Q: A tyrosine sits in a loop of the target, right beside a tryptophan, at the site this antibody Fv is modelled against. The target is a chalcone isomerase domain-containing protein from Aliivibrio.

Target: MAKRINTLILAGLLITSSVQSAPLSGLESSGKSELTWYLISVYQAQLFTSSGQFTYGEYPQALEIEYYRNISKENLIKATKDQWQKQAINHPDLNSWLEQLENVFPDVKPEDKLVFTIDENGTNAFFLNNKPIGSIANSDFSQLFLDIWVSEKTTYPDLRLELIGAE

Starting Fv: VH: QVQLVQSGAEVKKPGASVKVSCKASGYTFTDVVINWMRQAPGQGLEWMGWITNLGNLTTYADKFQGRVTFTLDTSISTAYMELSRLRSDDTAVYYCARYPNDDQKMYALAIWGQGTLVTVSS VL: DVVMTQSPLSLPVTLGQPASISCRSSQSLLNSDGNNLLHWYLQKPGQSPQLLIYEASNRFSGVPDRFSGSGSGTDFTLKISRVEAEDVGVYYCMQNHGDTATFGQGTKLEIK

How do I read the mutants?

A: Every structure and every effect on binding here is a computed prediction, with nothing measured. H: and L: mark the binder's heavy and light chains, target residues have no prefix, and numbering is sequential along each chain. Each mutant is made from and compared with the reference, the best design so far.

Q: Does H:L57G, in CDR-H2, strengthen or weaken the complex?

A: It weakens the predicted complex, so the starting Fv remains the reference. H:L57 lies against the target's V42, R69 and I71, whereas the glycine mutant cannot be placed reliably. Glycine has no side chain, so lost nonpolar packing is a likely cause.

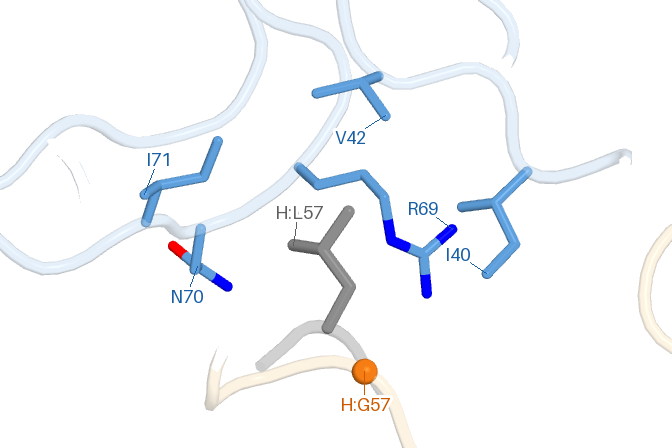
H:L57G near V42, R69 and I71, with the old side chain in gray, the new residue in orange and the target's residues in blue. Only one of the repeated predictions is pictured each time, with dashes for its possible hydrogen bonds; only those that persist from model to model count as bonds in the text.

Q: Any binding benefit from H:Y107P, in CDR-H3?

A: None, it's a predicted liability. H:Y107 rests on the target's loop tyrosine, Y38, and its neighbor L39. With proline, the binding arrangement is uncertain. Its small ring probably cannot cover the same surface, and it also restricts the backbone.

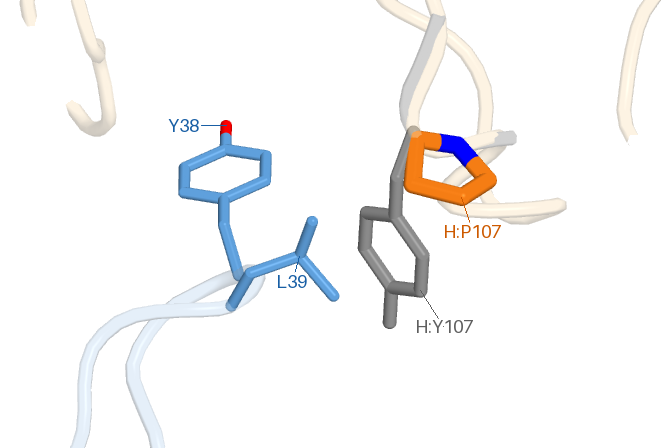
H:Y107P, laid onto the reference's pose, beside Y38 and L39.

Q: Consider H:N56D, in CDR-H2. Does it raise, lower or preserve binding?

A: It lowers predicted binding. H:N56 lies against N75, in a target helix, and hydrogen-bonds to it. Aspartate keeps the shape but trades the amide for a negative charge, which may be costly to shield from water here. That is tentative, since the mutant has no dependable pose.

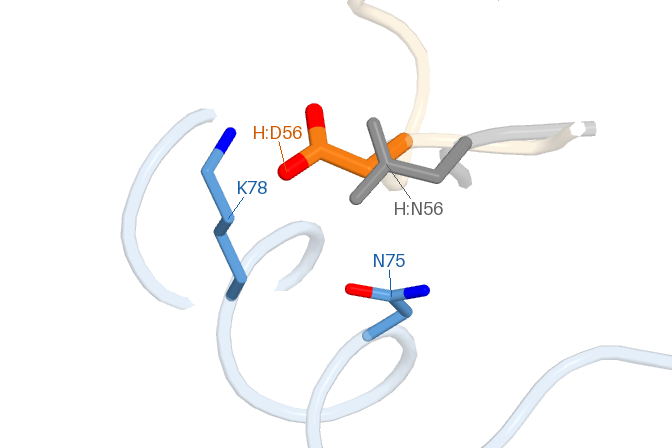
H:N56D with the target's N75 and K78.

Q: Could H:M106I, in CDR-H3, boost affinity?

A: Yes, it is predicted to, and this mutant becomes the reference. Neither side chain keeps a steady hold on the target, and L:N96 loses its packing against L39, so the contacts don't explain the gain. The branched, less flexible isoleucine might help set the loop's shape.

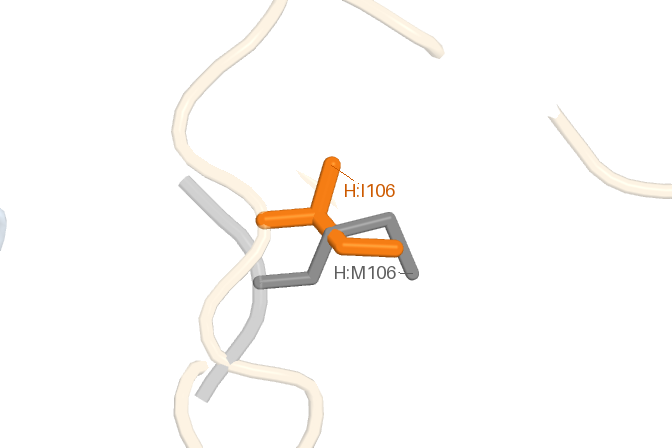
H:M106I, with no target residue near enough to draw.

Q: Does L:D99E, in CDR-L3, make the complex stronger or weaker?

A: Neither, by prediction, so aspartate stays. Both acids form a salt bridge with R69, and the longer glutamate also hydrogen-bonds to the backbone of S41. The added bond brings no clear benefit, perhaps because a more flexible side chain costs more to hold still.

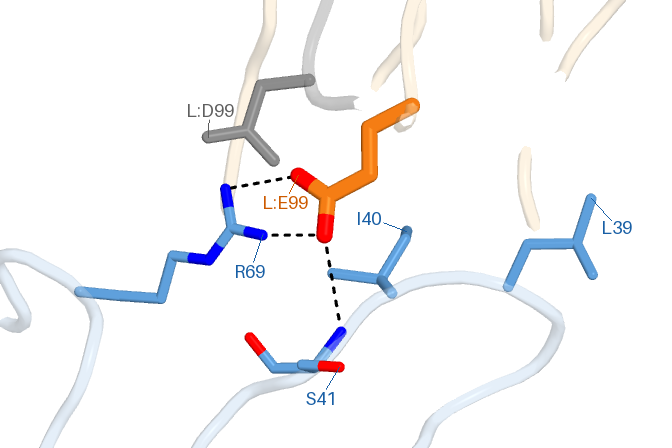
L:D99E with L39, I40, S41 and R69.

Q: Is there anything to gain from H:P100L, in CDR-H3?

A: No, predicted binding is far worse. H:P100 only grazes Y38, yet the leucine mutant has no trustworthy placement on the target. With so little direct contact to lose, the likelier explanation is that proline's constrained backbone positions its neighbors, including H:Y99, which sits against Y38.

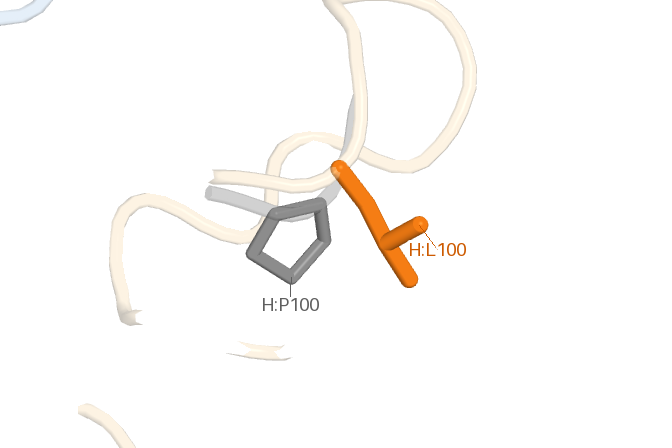
H:P100L, with no target residue within drawing range.

Q: Take H:N56L, back in CDR-H2. Does binding rise, fall or hold?

A: It holds about level in the prediction, and the reference is unchanged. Leucine still leans on N75 but cannot hydrogen-bond through its side chain, and the bond from H:T52 to W37 also disappears. Nonpolar contact may compensate. This suggests that aspartate's trouble at this position is its charge more than a missing hydrogen bond.

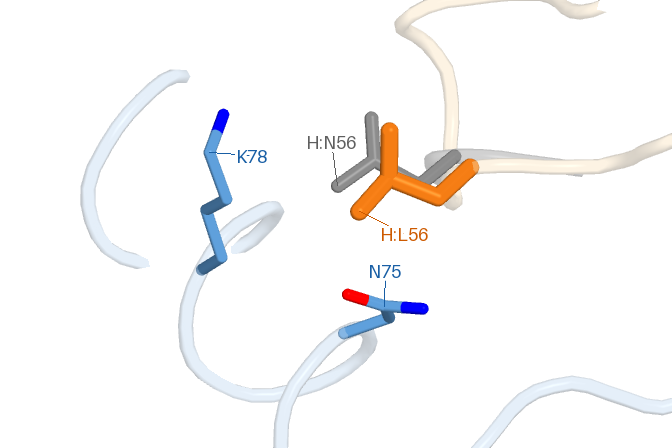
H:N56L beside N75 and K78.

Q: Could H:N101G, in CDR-H3, tighten binding?

A: No, it is expected to loosen it. Asparagine and glycine both merely brush Y38, so the contacts offer no explanation. Glycine may give the loop too much freedom.

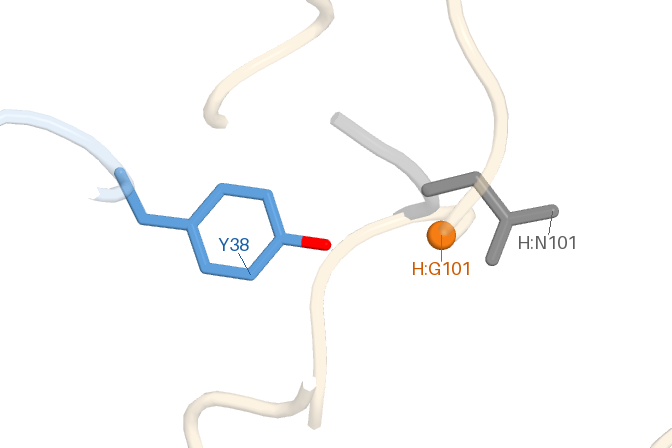
H:N101G near Y38.

Q: Does H:D102R, next along that loop, strengthen or weaken the complex?

A: It strengthens the modelled complex greatly, and joins H:M106I in the new reference. Aspartate packs against Y38 alone, while arginine spans both W37 and Y38. Its long chain and flat, positively charged tip suit aromatic rings. Elsewhere, H:K105 gains a salt bridge with D158, in a target helix. Both changes plausibly contribute, though their shares can't be separated.

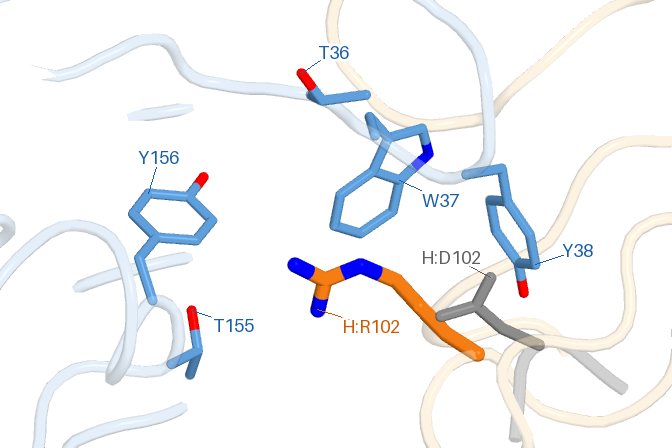
H:D102R with T36, W37, Y38, T155 and Y156.

Q: Any benefit from H:V32W, in CDR-H1?

A: None, it's a large predicted liability. Tryptophan only skims W37 and Y38, just as valine does. Meanwhile H:T52 loses its hydrogen bond to W37 and its packing against I40, and the bridge from H:K105 to D158 breaks. The bulky ring probably displaces the surrounding loops without adding useful contact.

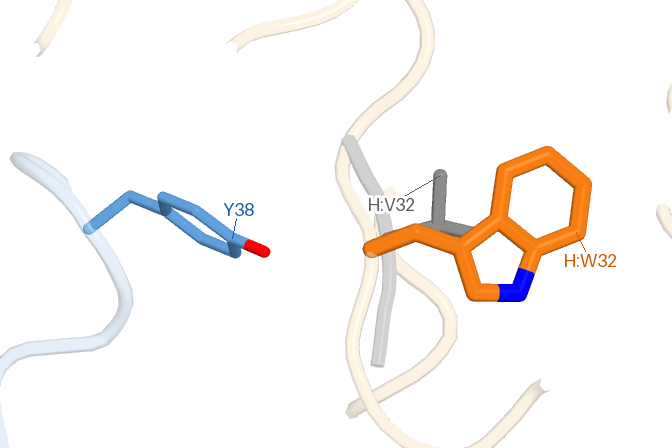
H:V32W near Y38.

Q: Consider H:D31N, also in CDR-H1. Does it raise, lower or preserve affinity?

A: It lowers computed affinity. Asparagine retains the packing against W37 and the backbone hydrogen bond to Y38, but gives up aspartate's salt bridge with K86. The side chains are nearly the same size, so this points fairly directly to the value of the negative charge.

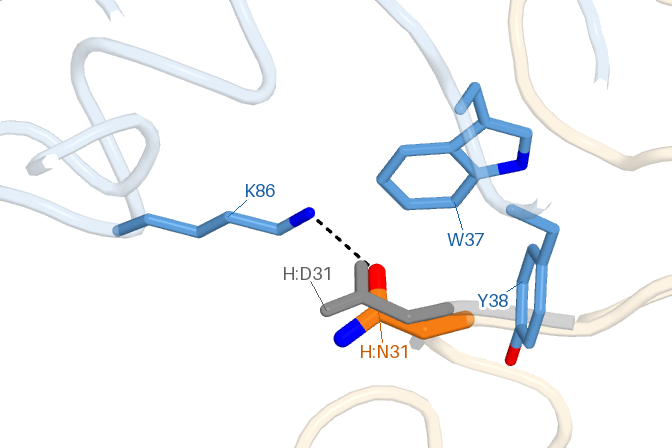
H:D31N with W37, Y38 and K86.

Q: Could H:N53R, in CDR-H2, boost binding?

A: No, predicted binding drops sharply. Asparagine has only a glancing contact with W37. Arginine forms a salt bridge with D82, and H:L57 regains a contact with I71 that the current reference lacks, but H:K105 parts from D158. Accommodating the long side chain may shift the binder at a cost the new contacts cannot repay.

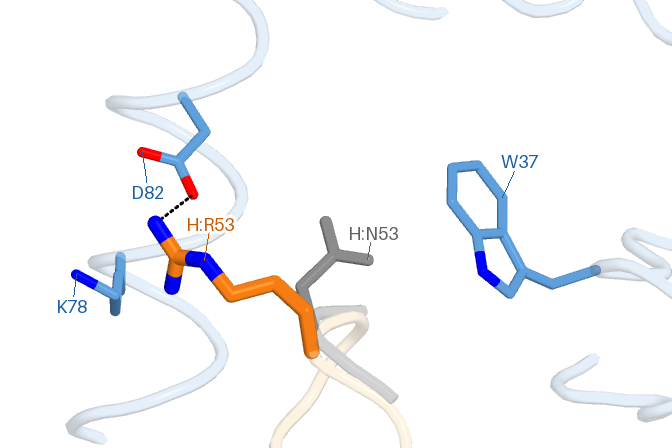
H:N53R with W37, K78 and D82.

Q: On the current reference, does H:Y107P in CDR-H3 strengthen or weaken the complex?

A: It weakens the predicted complex severely. Proline keeps tyrosine's contact with L39 but loses Y38. The hydrogen bond from H:T52 to W37 and the bridge from H:K105 to D158 go too. Added packing, of H:V33 against I40, H:L57 against I71 and L:N96 against L39, does not rescue it. In both backgrounds, the loop seems to need tyrosine's ring, a backbone shape that proline disallows, or both.

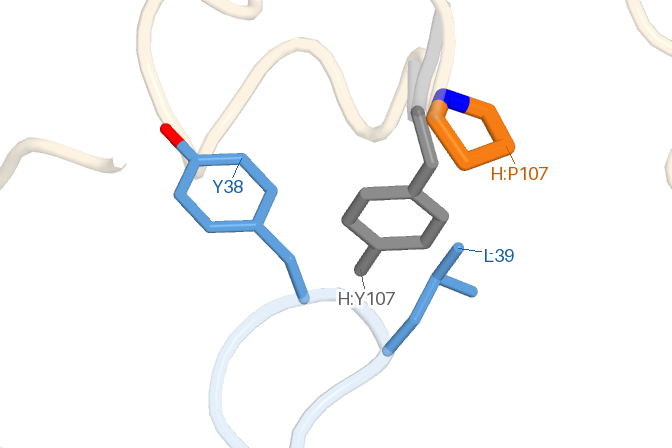
H:Y107P beside Y38 and L39.

Q: Any binding benefit from L:N96V, in CDR-L3?

A: No benefit and no harm are predicted, so the swap isn't kept. Asparagine hardly reaches L39 in this reference, and valine makes no lasting contact with the target. The position appears peripheral.

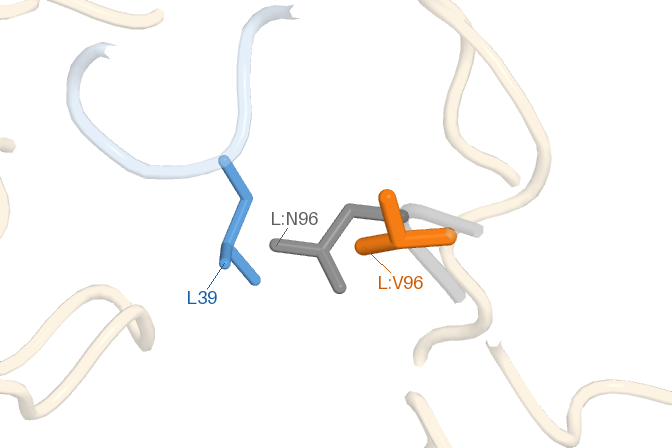
L:N96V near L39.

Q: Which design comes out best overall?

A: The one carrying H:M106I and H:D102R. Its predicted binding is far better than the starting Fv's, and its interface is modelled with confidence.

Final Fv: VH: QVQLVQSGAEVKKPGASVKVSCKASGYTFTDVVINWMRQAPGQGLEWMGWITNLGNLTTYADKFQGRVTFTLDTSISTAYMELSRLRSDDTAVYYCARYPNRDQKIYALAIWGQGTLVTVSS VL: DVVMTQSPLSLPVTLGQPASISCRSSQSLLNSDGNNLLHWYLQKPGQSPQLLIYEASNRFSGVPDRFSGSGSGTDFTLKISRVEAEDVGVYYCMQNHGDTATFGQGTKLEIK

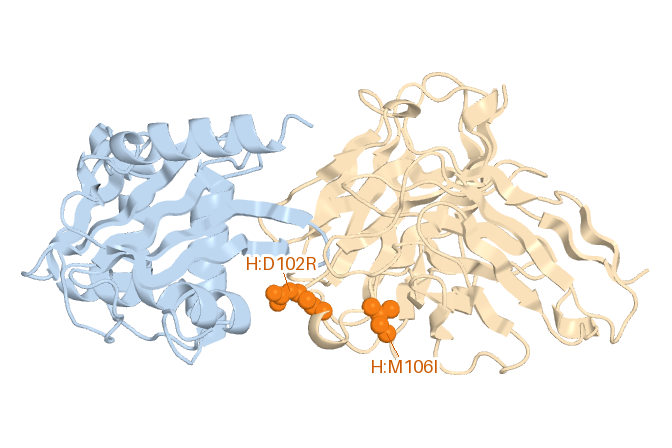
The whole final complex, with the target in pale blue, the binder in pale orange and the side chains from H:M106I and H:D102R as orange spheres.

Q: So what does this target want from a binder?

A: The predictions favor broad coverage of W37, Y38, L39 and I40, mostly by aromatic and nonpolar side chains. H:V33, H:Y99 and H:Y107 surround Y38, H:W50, H:T52 and H:L54 cover I40 and W37, and L:L37 meets L39. Of these, only H:Y107 is probed by a swap. Arginine at H:102, spanning both target rings, is strongly favored over aspartate.

Around that patch, they favor an acid at H:31 facing K86, a nonpolar side chain at H:57, and a neutral one at H:56 against N75. Either acid serves at L:99 opposite R69, and the best design pairs H:K105 with D158. Isoleucine is preferred to methionine at H:106, even without steady target contact.

They argue against proline at H:107, glycine at H:57 or H:101, leucine in place of H:P100, and bulky replacements at H:32 or H:53. Several of those positions scarcely meet the target, so a light contact is no assurance that a residue is free to change.